The target was an ester cyclase from Bacteroidota: MIAIDSKKFVQEYFDAISGKPKTPALLGEYISDAELIEHIMVFENAFPNYDLLADDFICEDNKVVVRARAKGKHQGDLMGIAPTGMPIDLPFVIIYEISNEKISKGWLFYDSKVLMDQLGLGSSN

The starting minibinder was: MSEEMLDRLFDLLLELLKDGGSLEMENFDKGGKPNLVIEYDKEKNIATIRAEDGKEELPEEVKESFRRIAEKRGIKFKAEDSLV

Here is the predicted structure of the unmutated complex.
């Protein structure tokens, strides 16, 4: 009956990394999926110490859906986009699958136009 | 994922799309490539869902679930294999 702790686990994960330097070692305490870790490192590079703010949770079995926001400043390279210095507050939804007490898979939904608009690069999509 | 969870997920996705727009689903098991695009046309009140890349077709039962979920909210729903 530990499946109901999945919300608490994801809340603890957000608390551990929100607003803090994110490293593969720290992320690896919560995540076993190397590709999710790599994605987070790309975003951390572009938005150092970005906040993760959970707004809603849905839990069923070993899956946790989170509606959240990523907040930071664009101060590093983002996949070839030079730092703009612009603040972001990017809403997203992510589905986490929990296996062996770690996040083992993820599915992320977000609107890249919202991100580009916040960086002052919008309208080209 | 049960239809009840899909129903609640749809509400969360609509929160992101309420002013219109497009969401791409990144599946980290596949290097973050989009597998699914959800679009909402605010002017026409139409939600469109389509597959991209290697997992191009949604299962019929998932498409039917999303159709029921959208129509329950008064939103027209289209499921397409690709954009025209």
């Amino acid at each position: 009956m530990i499946a109901i702790d999945s919300k608490k686990f994801v809340q603890e994960y957000f608390d551990a990394i929100s607003g803090k330097p994110k490293t593969p070692a720290l992320l690896g305490e919560y995540i076993s999926d190397a590709e999710l870790i790599e994605h987070i490192m790309v975003f951390e590079n572009a938005f150092p110490n970005y906040d993760l703010l959970a707004d809603d949770f849905i839990c069923e079995d070993n899956k946790v859906v989170v509606r959240a926001r990523a907040k930071g400043k664009h101060q590093g390279d983002l996949m070839g986009i030079a730092p703009t210095g612009m603040p972001i507050d990017l809403p997203f939804v992510i589905i986490y699958e929990i296996s062996n007490e770690k996040i083992s898979k993820g599915w992320l939904f977000y609107d890249s136009k919202v991100l580009m608009d916040q960086l002052g690069l919008g309208s080209s999509n | 994922m049960s239809e009840e969870m899909l129903d609640r997920l749809f509400d969360l996705l609509l929160e992101l799309l309420k002013d219109g727009g497009s969401l791409e689903m990144e599946n980290f098991d596949k290097g973050g490539k989009p597998n699914l695009v959800i679009e909402y046309d605010k002017e026409k009140n139409i939600a469109t869902i389509r597959a991209e890349d290697g997992k191009e077709e949604l299962p019929e039962e998932v498409k039917e679930s999303f159709r029921r979920i959208a129509e329950k909210r008064g939103i027209k729903f289209k499921a397409e294999d690709s954009l025209v």

Every structure and outcome here was computed, and none was measured in an experiment.

The first candidate carried L16V, at a binder helix position where leucine rested on the target's P91, F92 and V93. So edited, the binder was predicted to bind about as strongly. Valine touched the target's R67 instead, suggesting some tolerance for a smaller side chain. The starting design remained the template, the design on which further mutations were made.

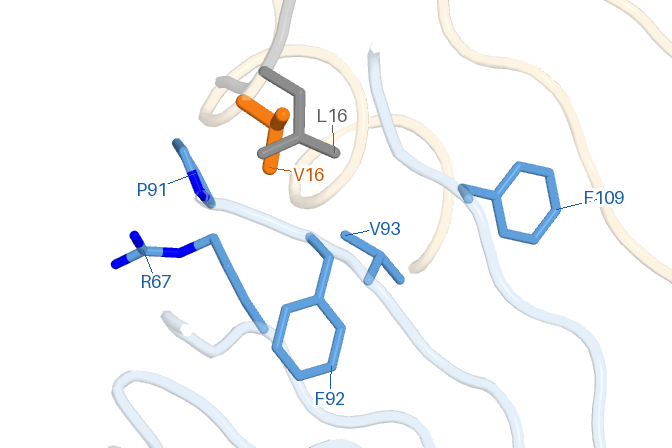
L16V near target R67, P91, F92 and V93, with the old side chain gray, the new one orange and target residues blue. Dashes in these pictures mark polar contacts in a single prediction; the discussion ignores those that don't recur across predictions.

G21N replaced a glycine in the binder's first strand that only grazed the target's D111. Under this mutation, the modelled interface became neither stronger nor weaker. Asparagine hydrogen-bonded to D111, but the binder's helix lost contacts with target D56 and R67, perhaps cancelling the gain.

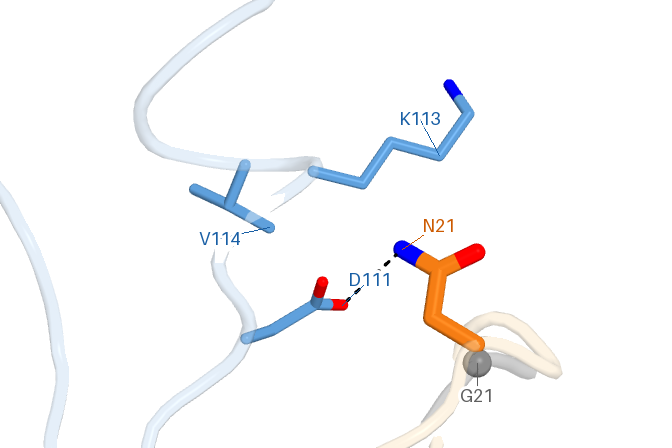
G21N beside target D111, K113 and V114.

M1K, S2I, M25V and D29W together altered binder loops. M1 had touched target I95, S2 had hydrogen-bonded to target E60, M25 had lain against target W107 and F109, and D29 had paired with target K105. For this variant, predicted binding shrank sharply. The binder could not be placed reliably, so neither new contacts nor a responsible mutation could be identified.

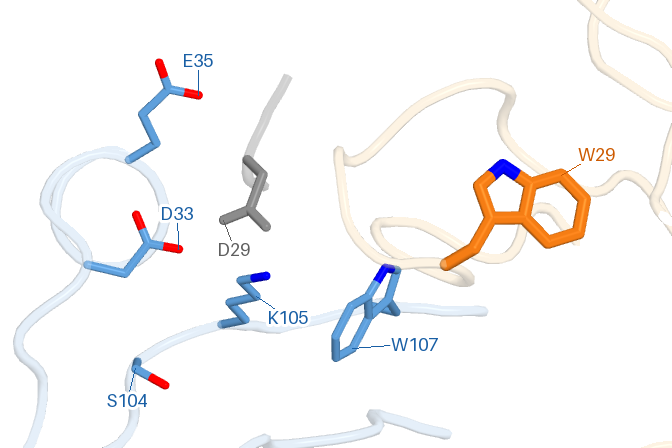
D29W, overlaid on the template's pose, near target D33, K105 and W107.

E15D shortened a binder helix residue that leaned on the target's R67. With this edit, the binder was expected to bind more strongly. Aspartate formed a salt bridge with R67, probably because the shorter chain positioned its charge better. Elsewhere, binder L9 reached target I95 and the backbone of binder S22 bonded to target D111, although some other packing was lost. This candidate became the template.

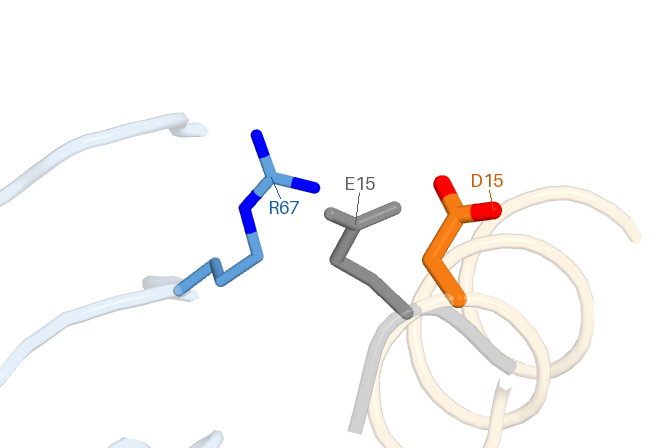
E15D opposite target R67.

M25I, N27Y and F28L changed the binder's second strand and the loop before it. M25 had contacted the target's W107 and F109, N27 its W107, and F28 its L36, H39, G106 and L108. Under these mutations, the computed interface became much weaker. I25 lost W107, L28 lost L108 and the backbone hydrogen bond to G106, and Y27 stayed on W107. The salt bridge to target R67 also disappeared. Poorer hydrophobic packing may have contributed, but the mutations were not separated.

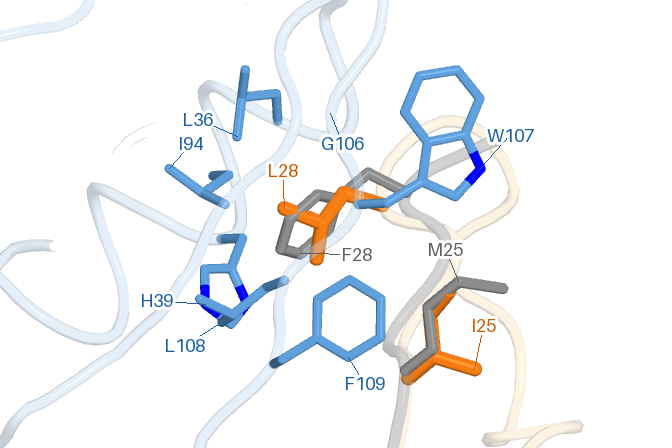
F28L and M25I among target L36, H39, W107, L108 and F109.

The next candidate combined E4R in the binder's helix with D29N, G31D and K33M in a loop. D29 had brushed the target's E35, and the others had no steady partner. For this variant, the predicted strength of binding grew. N29 settled against target K105 and W107, M33 also reached W107, and binder N27 gained a hydrogen bond to it, while R4 and D31 made no lasting contact. Closer engagement of the tryptophan plausibly helped, and all four mutations entered the template.

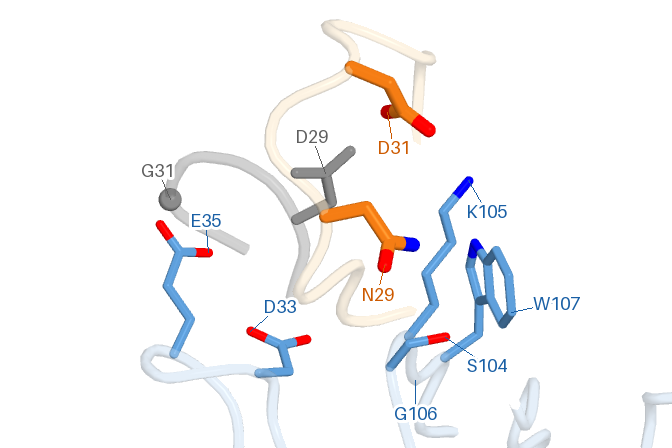
D29N and G31D near target E35, K105 and W107.

L12M replaced a binder helix leucine lying on the target's I58 and R67. Edited this way, the binder was predicted to hold about as strongly. Methionine additionally reached target D56 and V93, but binder D15 lost its salt bridge to R67. The trade appeared even, and the template kept leucine.

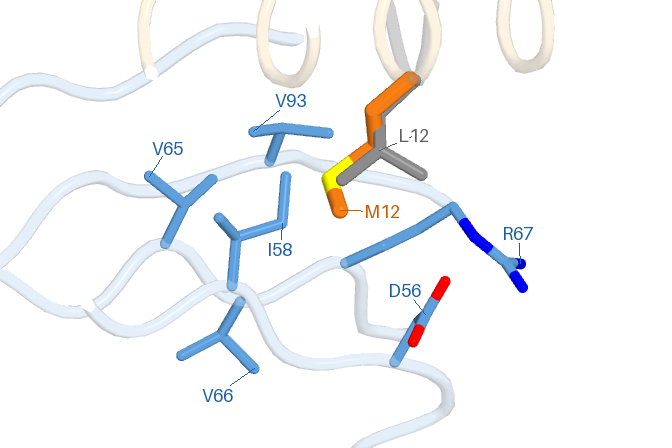
L12M among target D56, I58, R67 and V93.

L16F put an aromatic ring where the binder's leucine met target P91, F92 and V93. Under L16F, the modelled interface became weaker. Phenylalanine kept the same partners, while binder L12 gained target V93 and binder F28 lost target E35, so the contacts gave no clear explanation. Since valine had been tolerated, the site may accept less bulk more readily than more.

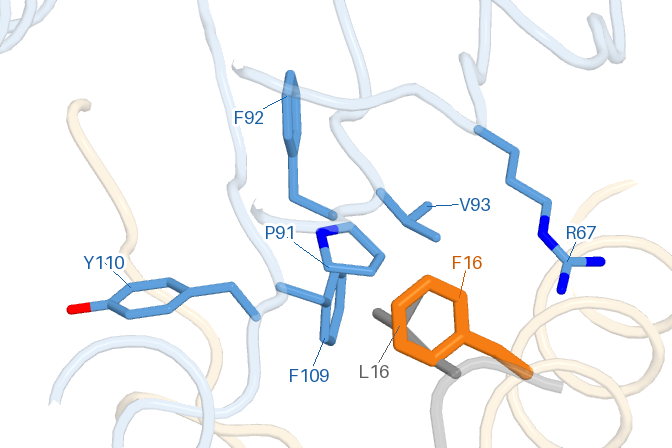
L16F against target P91, F92 and V93.

N27L removed an amide in the binder's second strand that both touched and hydrogen-bonded to the target's W107. For the N27L variant, computed binding strength shrank. Leucine still touched W107 without the hydrogen bond, and binder L23 and E26 lost their packing against target F109 and L108, respectively. A polar amide seemed to suit this position better than a hydrocarbon of similar size.

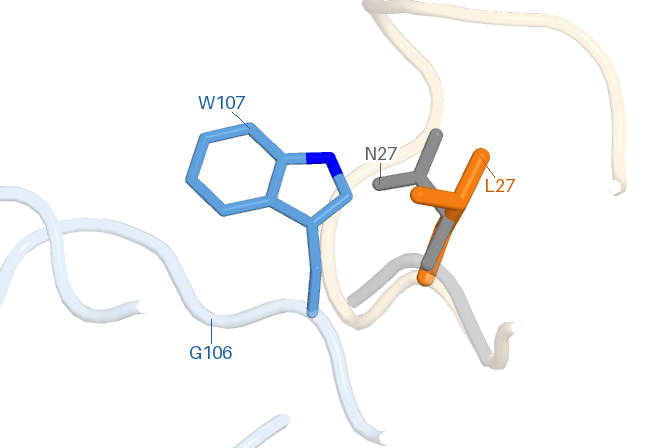
N27L beside target G106 and W107.

M5L, D15E and N27Q came together. In the binder's helix, M5 had contacted target I58, E60, K63 and V65, and D15 had paired with target R67, while N27 on the strand had bonded to target W107. With these edits, the binder was predicted to bind more strongly, and it became the template. L5 no longer reached I58, E15 had no steady contact, and Q27 touched W107 without a hydrogen bond. Gains elsewhere may have outweighed these losses: binder R4 formed a salt bridge with target E60, and the backbone of binder N29 bonded to target E35. No single mutation could be credited.

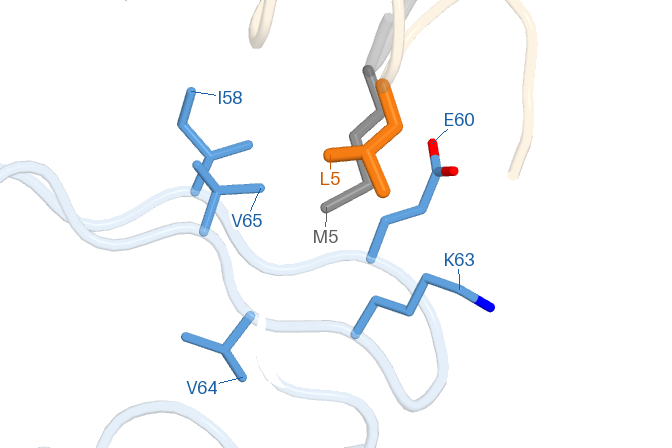
M5L among target I58, E60, K63 and V65.

Q27Y replaced the binder glutamine resting on the target's W107. Under this mutation, the predicted interface became far weaker. Tyrosine still met W107, but binder N29 lost its bond to target S104 and binder L5 left target V65, although the helix gained other contacts. The large ring may have shifted the binder's seating, which would fit a preference for an amide here.

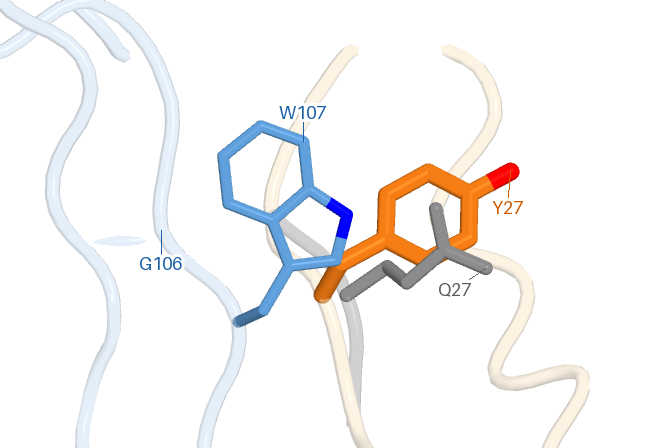
Q27Y next to target G106 and W107.

L5H changed the binder helix leucine nestled against target E60, K63 and V65. For this variant, modelled binding fell steeply. Histidine retained only E60. Its flat, polar ring was probably a poor match for the valine and the hydrocarbon stem of the lysine, both of which leucine and methionine had reached.

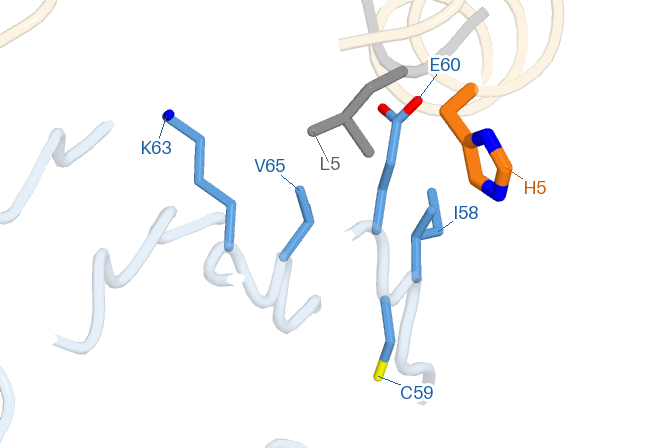
L5H near target E60, K63 and V65.

Another candidate joined M1F, G21N, E26F and D31W. Binder M1 had touched target K63 and I95, G21 had skimmed target D111, E26 had paired backbones with target L108, and D31 had by now formed a salt bridge with target K105. So edited, the binder was expected to bind much less strongly. F1 added target W107, N21 bonded to D111, and F26 kept its backbone pairing and added target Y110, but W31 had no steady partner. Losing the salt bridge, along with hydrogen bonds from binder S22 and N29, may have cost more than the added packing repaid.

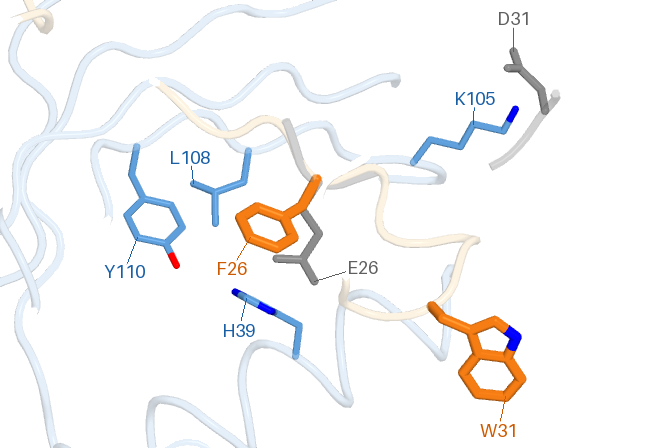
E26F and D31W with target H39, K105, L108 and Y110.

L5M, Q27N and N29D restored starting residues, alongside L36I in the binder's third strand, which had no steady target contact. L5 had lain on target E60, K63 and V65, Q27 on target W107, and N29 had touched target K105 and bonded to target E35 and S104. Under these mutations, the computed interface became much weaker. M5 regained target I58, N27 regained its hydrogen bond, and I36 stayed uninvolved. D29 lost both of asparagine's bonds and formed a salt bridge with K105, while binder D31 lost its own. The two aspartates possibly competed for one lysine, although an effect of I36 within the binder could not be excluded.

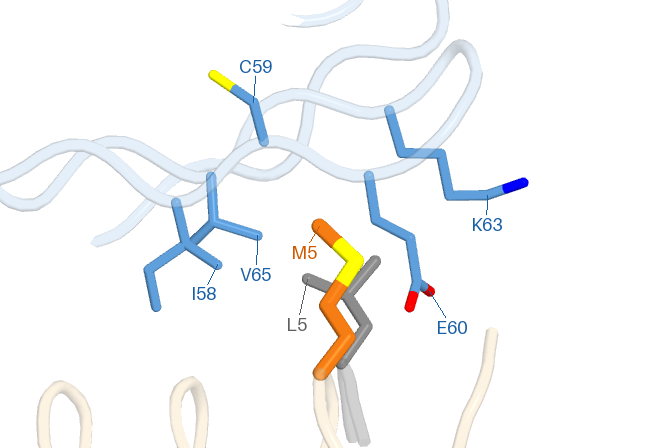
L5M beside target I58, E60, K63 and V65.

L23K, F28R and N29K introduced positive charges into the binder. L23 had covered target F109, Y110 and D111, F28 had sat among target E35, L36, H39, G106 and L108, and N29 had linked target E35, S104 and K105. For this variant, predicted binding dropped greatly. No dependable arrangement of the complex emerged. Burying charges in place of hydrophobic side chains was a plausible but unproven cause.

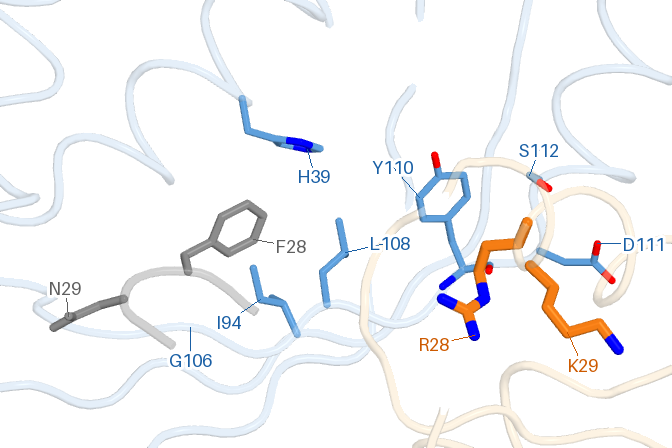
F28R and N29K, overlaid on the template's pose, with target H39, I94, G106 and L108.

L12H, L16V, Q27S and F77Y were tried together. Binder L12 had touched target I58, L16 target P91 and F92, and Q27 target W107, while F77, in the fifth strand, had no steady partner. With these edits, the binder was predicted to bind far less strongly. H12 added target D56 and R67, V16 moved to R67, S27 made only glancing contact, and Y77 stayed uninvolved. Binder R4 also lost its salt bridge to target E60. Because L16V alone had been neutral in an earlier template, the other mutations or their combination seemed likelier causes.

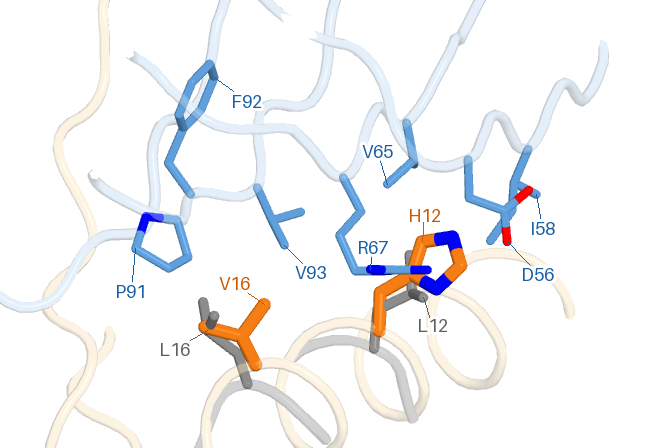
L12H and L16V near target D56, I58, R67, P91 and F92.

N29S shortened the binder loop residue that lay against target K105 and hydrogen-bonded to target E35 and the backbone of S104. Under N29S, the modelled interface became weaker. Serine only brushed target D33, E35 and K105, and binder L5 lost target V65. Serine was probably too short to maintain asparagine's network.

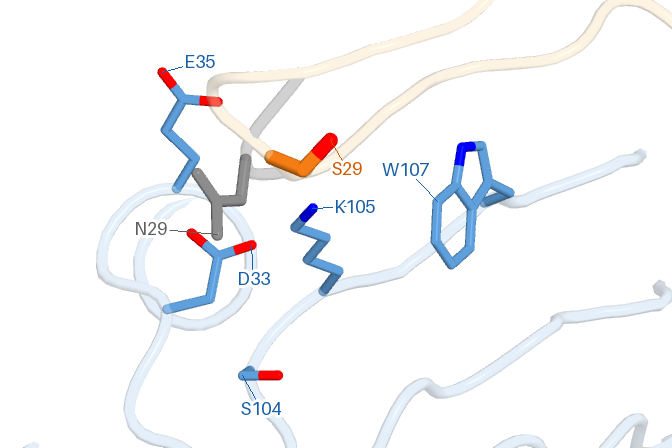
N29S among target D33, E35, S104 and K105.

The best design was therefore the template established by M5L, D15E and N27Q. It differed from the start by E4R, M5L, N27Q, D29N, G31D and K33M, position 15 having returned to glutamate. Its interface was modelled with confidence, and its predicted binding was far stronger than at the start.

Its sequence was: MSERLLDRLFDLLLELLKDGGSLEMEQFNKDGMPNLVIEYDKEKNIATIRAEDGKEELPEEVKESFRRIAEKRGIKFKAEDSLV

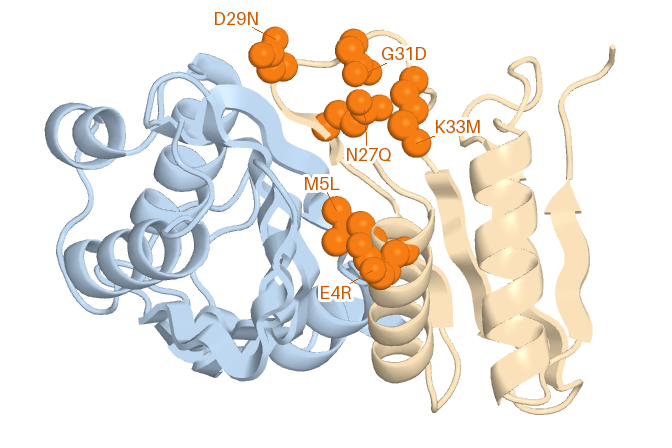
The whole final complex, with the target pale blue, the binder pale orange and side chains that differ from the start as orange spheres.

Overall, the predictions favored a binder that laid aliphatic helix side chains across the target's strands: L5 on E60, K63 and V65, L9 and L13 around F109, leucine or methionine at 12 on I58, and leucine at 16 on P91 and F92, with valine tolerated. They also favored keeping the binder's hydrophobic L23 and M25 near target F109, its aromatic F28 against target L36, H39 and L108, and the backbone pairing of its positions 26 and 28 with target L108 and G106. Around this packing, the preferred binder had an amide at 27 beside target W107, asparagine at 29 linking target E35 and S104, and complementary charges at 4 and 31 facing target E60 and K105.

The predictions disfavored histidine at binder position 5, phenylalanine at 16, leucine or tyrosine at 27 and serine at 29. On the less certain evidence of combined mutations, they also disfavored positive charges at 23, 28 and 29, and loss of the salt bridge from 31. Added contacts were often no advantage when existing ones were given up elsewhere.